# Side-chain preferences at a nanobody interface with HapK

The target was the REDY-like protein HapK from Atribacterota, possibly a single domain of it: MKQMQVIINLFNLKPGADAEEFKKWSKKVDQRTAPSQKGVYSLKVVELKKNDKGVNYQFAEIIKVLSNEAWEEALKTDEMIEVVKQWGKWGDSSSLVSWYGDLF

The starting binder was a 119-residue nanobody: QVQLVESGGGLVQAGGTLKLSCAASGSFFPLLLMAWYRQAPGKQRELVASIEVSDDTKYADSVKGRFTISKDNAENTLYLRMNSLKPEDTAVYYCKAERGHYLPAGTYWGQGTQVTVSS

Modelled complex:
Amino acid sequence: MKQMQVIINLFNLKPGADAEEFKKWSKKVDQRTAPSQKGVYSLKVVELKKNDKGVNYQFAEIIKVLSNEAWEEALKTDEMIEVVKQWGKWGDSSSLVSWYGDLF
Amino acid sequence: QVQLVESGGGLVQAGGTLKLSCAASGSFFPLLLMAWYRQAPGKQRELVASIEVSDDTKYADSVKGRFTISKDNAENTLYLRMNSLKPEDTAVYYCKAERGHYLPAGTYWGQGTQVTVSS
Repeated sequence: MKQMQVIINLFNLKPGADAEEFKKWSKKVDQRTAPSQKGVYSLKVVELKKNDKGVNYQFAEIIKVLSNEAWEEALKTDEMIEVVKQWGKWGDSSSLVSWYGDLF
Repeated sequence: QVQLVESGGGLVQAGGTLKLSCAASGSFFPLLLMAWYRQAPGKQRELVASIEVSDDTKYADSVKGRFTISKDNAENTLYLRMNSLKPEDTAVYYCKAERGHYLPAGTYWGQGTQVTVSS
């Protein structure tokens, strides 16, 4: 039985970035474009509100895919390359932490 | 996998100019976070300049106004144009690539290219 794979990204926005503008863009562009790609089931972004351990990240991003290979093929499309470039308008790449796992 | 090969180093007089190149192999070059680092004898490796997927750039204070980082996505190549070189710029220069947002994690380094600035 093949398991779906999940990518979990934690990140902050750049100092001074407009979080409401980012969330609007994320819902309209990122979260719609990624699932339109073959083998990508969903991309959801969570604004992190509560943390009982003192870890400071603003957002979590959860991507469900058929496989890492399917995700890599999606990233080769012009649409996904443009999405990643646009994310960089707000996202602080130096804050990014990623996990890759199997959904069980 | 990403392989990085630097070139363009050499011996130059103070005040001179060099252009370093870093040829990258592998897919996803437009999505790589790329940077130049340098290491002088007896010192730790330090960031010189970086360029994000969005093309936003950052520079170490010691090189601002003198060095320019750029990339060519069609040629899969990162550049560092170095003007007004000083003896203090003497170091091995390394290309670094990180897989950015959405790519599996990975950090890759080139072998380095020597830059020597004489008085």

Residues are numbered sequentially along each chain, not by an antibody scheme. All structures were predicted, and each mutation's effect was inferred from computed confidence in the interface, not measured.

The site lay where the target's helices met its strands. In the starting complex, CDR1 of the binder rested on a helical face that included target L75, I81 and V84. CDR2 covered target K85 and G88 and formed salt bridges to K14 in a nearby loop. CDR3 placed H101 and Y102 in a pocket of hydrophobic target residues, including W71 and W87, that also held the acids D30 and E61. Each mutant was built on, and compared with, the best design so far, called the parent.

## The CDR2 edge and the CDR3 pocket

P30->S + D56->N scored about level with the parent and was not retained. Binder position 30 only grazed target I81 with either side chain. Neutralising D56 reduced its salt bridge with target K14 to a marginal contact, perhaps tolerable because binder E52 also paired with that lysine.

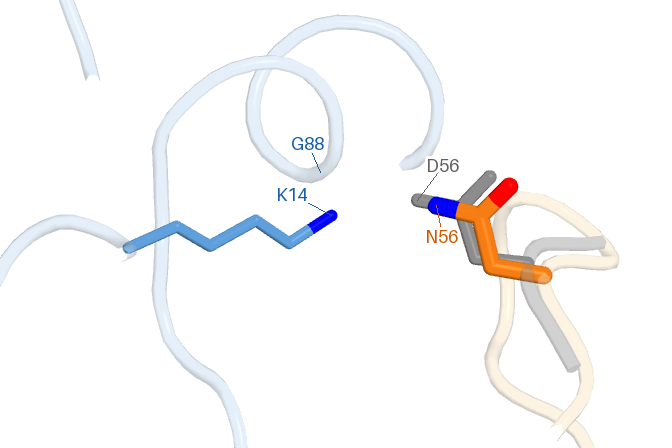
D56->N near target K14 and G88, with the old side chain in gray, the new one in orange and target residues in blue. The close-ups each come from a single predicted structure, whose polar contacts are dashed; a bond that most other predictions lack is treated as absent in the text.

L32->Y + S54->N was a better predicted binder and became the parent. Neither side chain at position 32 made steady contact with the target. S54 had simply rested on target G88, whereas the longer N54 also reached K85 and hydrogen-bonded to the G88 backbone, which glycine leaves accessible. That bond was a plausible source of the gain, although the two mutations were not separated.

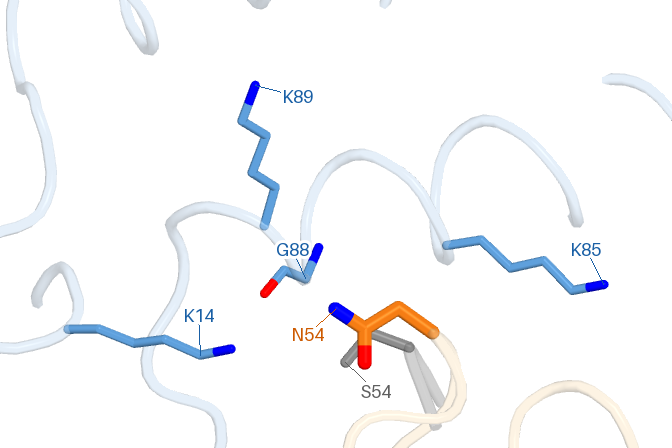
S54->N beside target K14, K85, G88 and K89.

Y102->I + P104->F was predicted to impair binding. Y102 had hydrogen-bonded to target D30, E61 and the W71 backbone or side chain, the last through a backbone interaction, while lying against L43, I63, W71, L75, M80 and V84. Isoleucine merely brushed L75, and binder H101 lost its bond to E61. F104 met target Y100 as proline had, so the vacated pocket seemed the likelier cause.

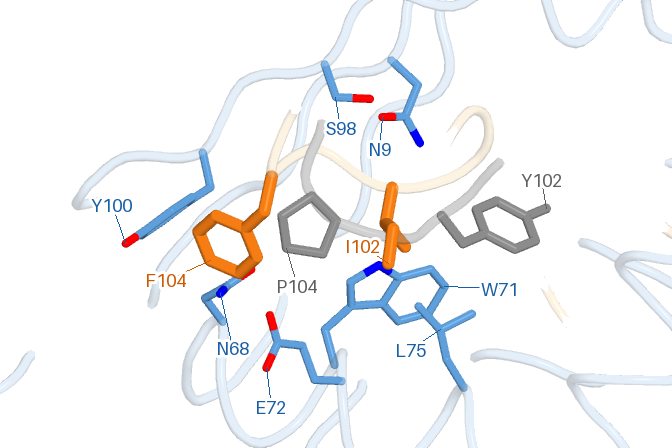
Y102->I + P104->F with target N9, W71, E72, L75 and Y100.

L31->V + Y102->R also scored below the parent. The shorter V31 retained target V84 but no longer reached L75 or I81. R102 formed salt bridges with target D30 and E61 and still met W71, yet gave up most of the tyrosine's hydrophobic contacts. Charge pairing apparently did not compensate for the packing lost at both positions.

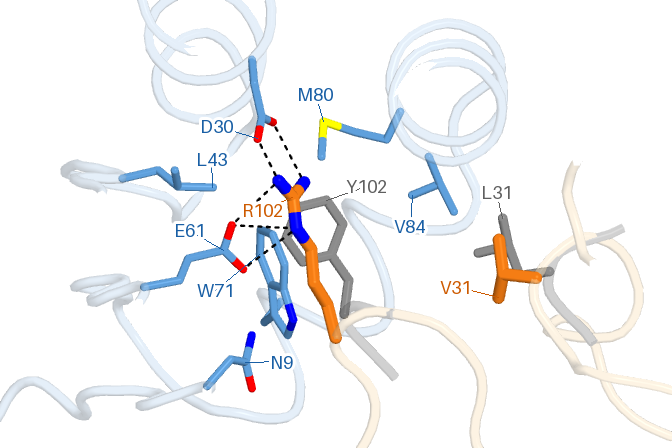
L31->V + Y102->R with target D30, E61, W71, M80 and V84.

## The lysine patch and the helical face

E52->K + N54->D was far less likely to bind, by the model, and yielded no reliable complex. The first mutation put a positive charge where E52 had paired with target K14. The second replaced the amide that bonded to the target G88 backbone with a carboxylate, which cannot donate a hydrogen bond. Either could have been disruptive.

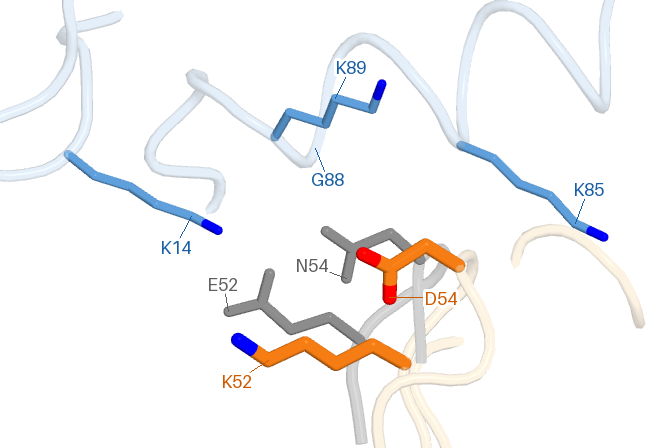
E52->K + N54->D near target K14, K85 and G88.

N54->D + H101->Y scored far below the parent, and its placement was too uncertain for contacts to be read. H101 had lain against target N9, F11, W87 and L96 and bonded to E61. N54->D was common to this mutant and the previous one, which cast suspicion on the aspartate without isolating it.

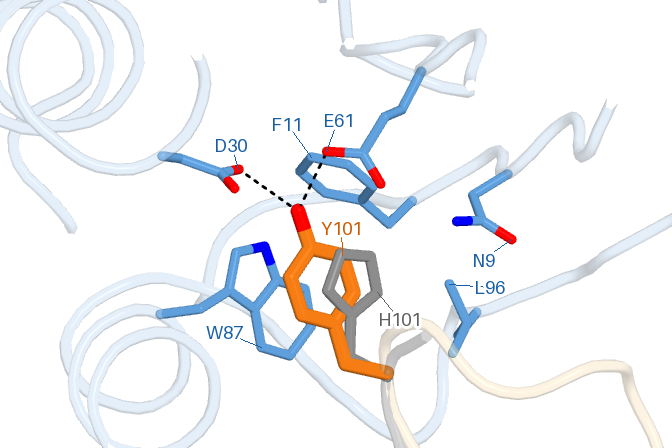
H101->Y among target N9, F11, D30, E61, W87 and L96.

P30->A left predicted binding essentially unchanged, and the parent was kept. Alanine made lighter contact with target I81 than proline had, and binder H101 slipped from target N9. Together with the earlier serine, this suggested that position 30 contributed little.

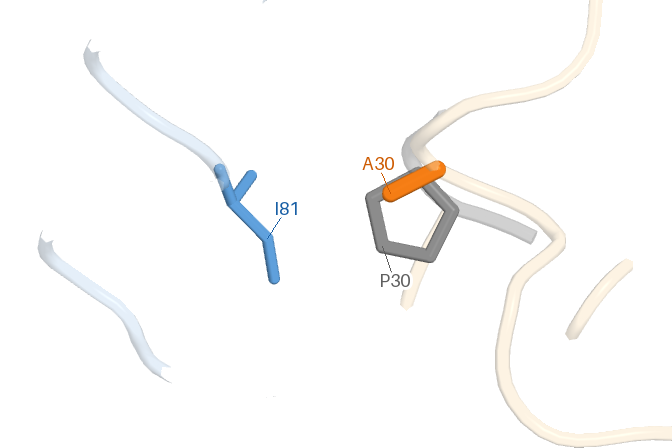
P30->A next to target I81.

L31->I was a poorer predicted binder, although isoleucine touched the same target residues, L75, I81 and V84. The losses lay elsewhere: binder E52 parted from target K14, and H101 from N9 and F11. Branching next to the backbone, a feature shared with the earlier valine, may have shifted how the nanobody sat.

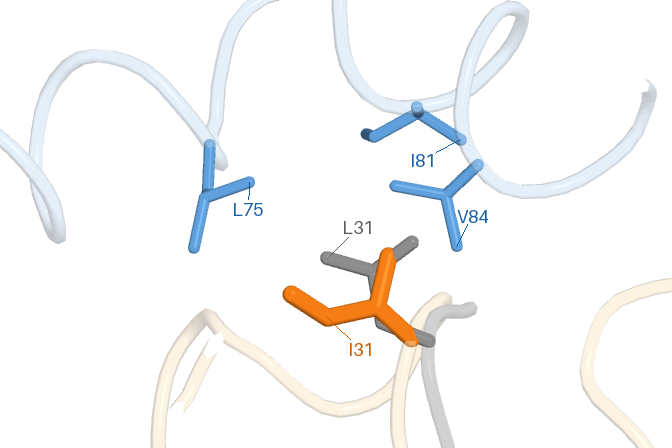
L31->I against target L75, I81 and V84.

E52->Y + H101->Y was predicted to impair binding severely, and the model could not dock it with confidence. Tyrosine at 52 could not reproduce the salt bridge to target K14, while tyrosine at 101 brought a larger ring to the pocket. Their separate effects remained unknown.

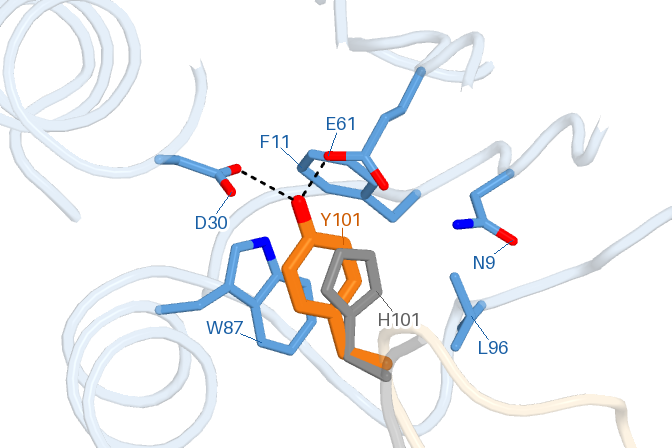
H101->Y with target N9, F11, D30, E61, W87 and L96.

V53->Y scored below the parent. Valine had fitted against target V84 and K85, whereas tyrosine kept V84 and exchanged K85 for W87. A compact side chain appeared to suit this helical surface better than a ring reaching toward the pocket.

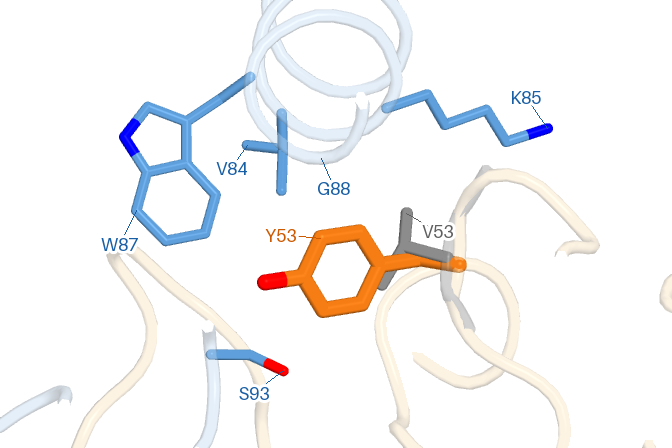
V53->Y near target V84, K85, W87, G88 and S93.

## Around target S93 and G88

L33->N was predicted to improve binding and was carried forward. Leucine had only leaned on target S93, but asparagine hydrogen-bonded to it, giving the serine a polar partner. Binder D55 also gained a salt bridge with target K85, while L103 lost a backbone hydrogen bond with target Y100. As a lone change, this mutation could be credited with the gain.

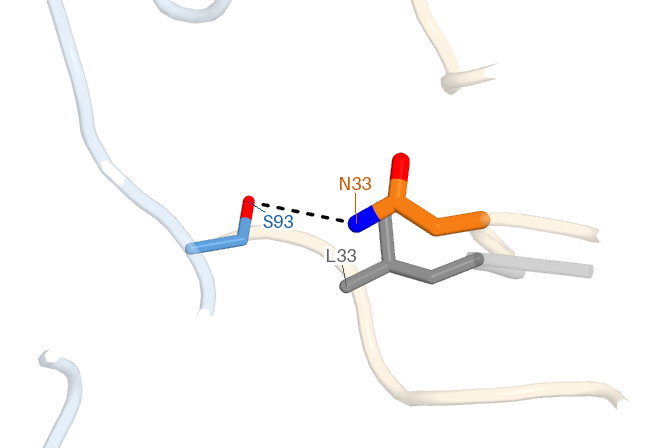
L33->N beside target S93.

G100->P made a much poorer predicted binder. Both residues only skimmed target S93 and L96, and binder Y102 lost contact with target M80, which hardly explained so large a drop. Proline restricts the backbone and may have denied CDR3 a conformation that glycine allowed.

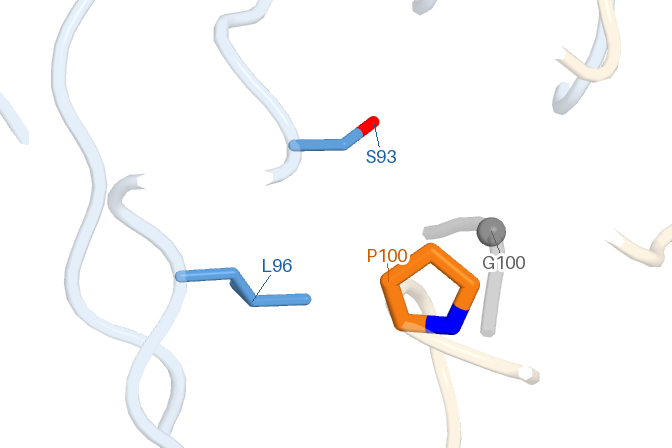
G100->P near target S93 and L96.

Y32->L + N54->S, which restored two starting residues, scored far below the parent. Serine lost the contact with target K85 and the bond to the G88 backbone. Binder F28 also left target L75, and R99 left L96 and S98. Position 32 again made no steady contact, so the result supported the Y32 and N54 pair without apportioning credit.

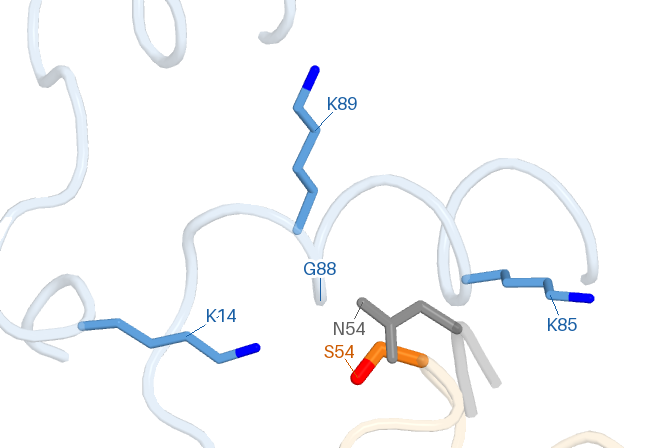
N54->S with target K14, K85, G88 and K89.

## CDR3 between the helices and strands

H101->Y + A105->P was more likely to bind, by the model, and replaced the parent. Y101 hydrogen-bonded to both target D30 and E61 and lay against V84 and W87, taking over the E61 contact from binder Y102. P105 met target S98, where alanine had made no steady contact, and binder R99 bonded to the L96 backbone, although the D55 salt bridge was lost. The earlier H101->Y mutants may therefore have suffered from their CDR2 mutations, or from lacking N33 or P105.

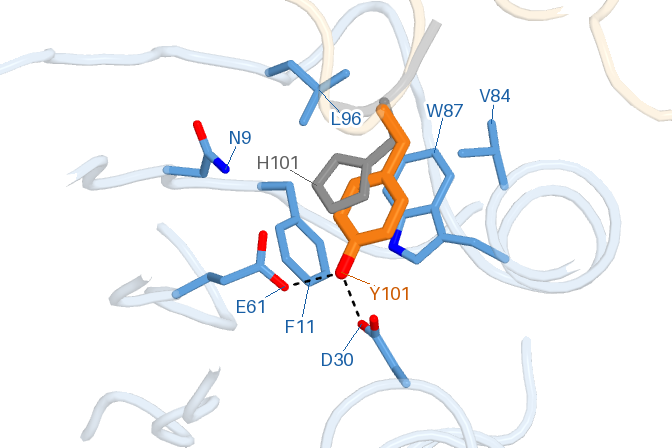
H101->Y in the pocket of target N9, F11, D30, E61, V84, W87 and L96.

Y102->V + P104->L was a far poorer predicted binder. Valine touched target N9 and L96 instead of W71, L75 and their hydrophobic neighbours, and the hydrogen bonds to D30 and W71 disappeared. L104 left target Y100 and scarcely reached E72. With binder R99 also losing L96 and S98, the whole loop seemed to have been displaced.

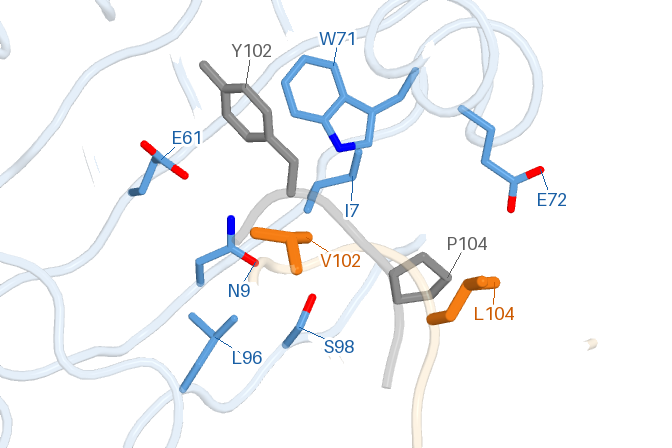
Y102->V + P104->L with target N9, E61, W71, E72, L96 and S98.

Y102->L + T107->S scored above the parent and was adopted. Leucine gave up the bond to target D30 and several contacts, but kept the backbone hydrogen bond with W71 and packed against W71, L75 and V84. Position 107 stayed clear of the target. With binder Y101 serving both acids, a second tyrosine may have been unnecessary. Unlike the isoleucine and valine tried here, leucine was unbranched next to the backbone and was also accompanied by an intact P104.

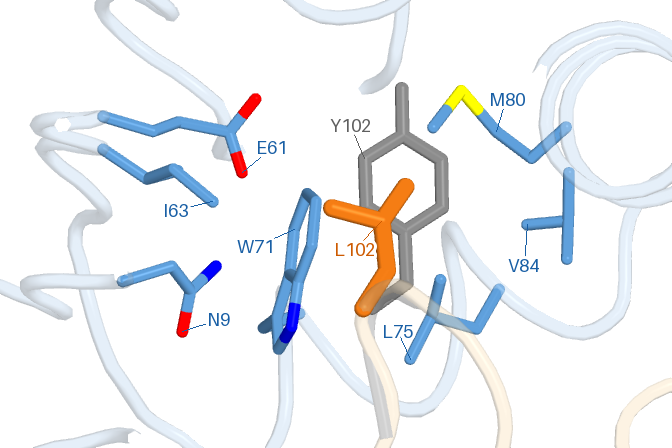
Y102->L among target E61, I63, W71, L75, M80 and V84.

D56->F + G100->Y was predicted to weaken binding greatly. F56 forfeited the salt bridge to target K14 and found no other partner. The new tyrosine met target V84, W87 and S93, but binder V53, N54 and P104 each lost a contact, as though the ring had wedged the surfaces apart. Since loss of the D56 charge had been tolerated earlier, the glycine substitution was the stronger suspect.

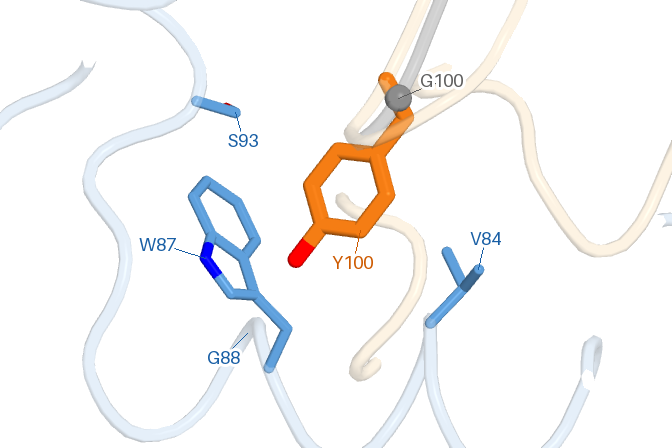
G100->Y against target V84, W87, G88 and S93.

## Binder position 54 and target G88

N54->Q scored about the same as the parent, which was retained. Glutamine preserved the contacts with target K85 and G88 and the backbone hydrogen bond, suggesting that the amide mattered more than its exact reach.

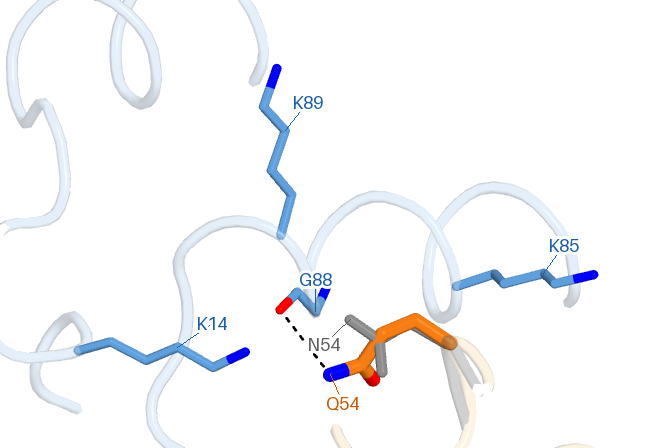
N54->Q beside target K14, K85, G88 and K89.

N54->E was less likely to bind, by the model. Glutamate gained a salt bridge with target K14 but lost K85 and the bond to G88, and binder R99 lost its bond to the target L96 backbone. Set beside glutamine, of similar size, it pointed to a preference for a hydrogen-bond donor, consistent with the aspartate mutants.

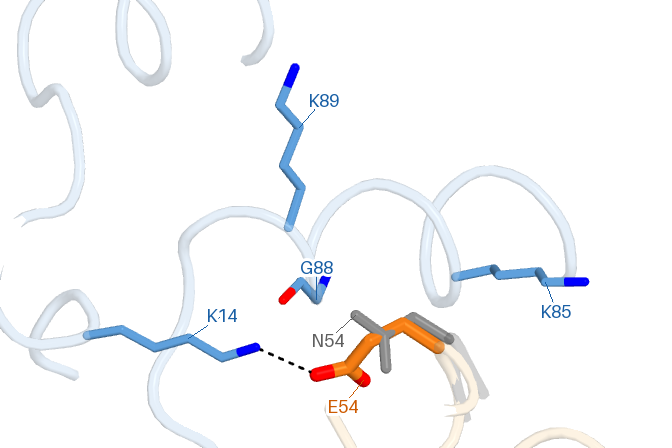
N54->E near target K14, K85, G88 and K89.

## The interface as a whole

The best design carried L32->Y + L33->N + S54->N + H101->Y + Y102->L + A105->P + T107->S. It scored far above the starting nanobody and had a confidently predicted interface.

Its sequence was: QVQLVESGGGLVQAGGTLKLSCAASGSFFPLYNMAWYRQAPGKQRELVASIEVNDDTKYADSVKGRFTISKDNAENTLYLRMNSLKPEDTAVYYCKAERGYLLPPGSYWGQGTQVTVSS

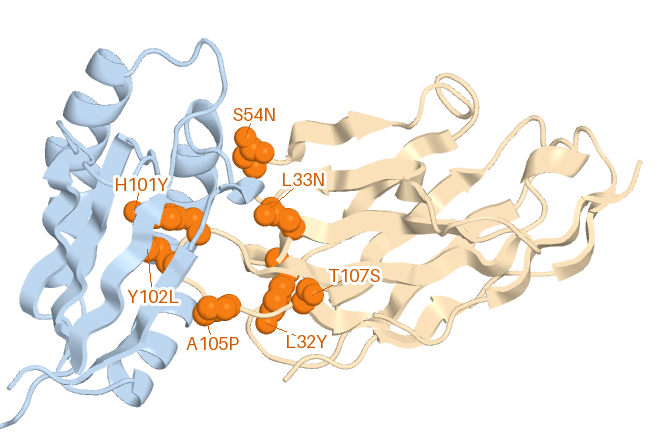
The final complex, with the target in pale blue, the binder in pale orange and side chains that differ from the start as orange spheres.

In the pocket, the predictions favored a tyrosine at binder position 101 to bond with target D30 and E61, and a leucine at 102 against W71, L75 and V84. These were flanked by glycine at 100 and prolines at 104 and 105, the latter two lying on target Y100 and S98. The helical face was best served by binder L31 and the compact V53, while position 30 was permissive. At the polar edge, the model preferred amides at 33 and 54, for target S93 and the G88 backbone, and the best design kept acids at 52 and 56 facing target K14.

The predictions disfavored isoleucine or valine at 31, a large ring at 53, an acid at 54 and replacement of G100. Mutants that removed E52, or put isoleucine, valine or arginine at 102, also scored lower, though each carried a second mutation. Overall, the modelled target favored well-fitted hydrophobic side chains and specific hydrogen bonds over added bulk or charge.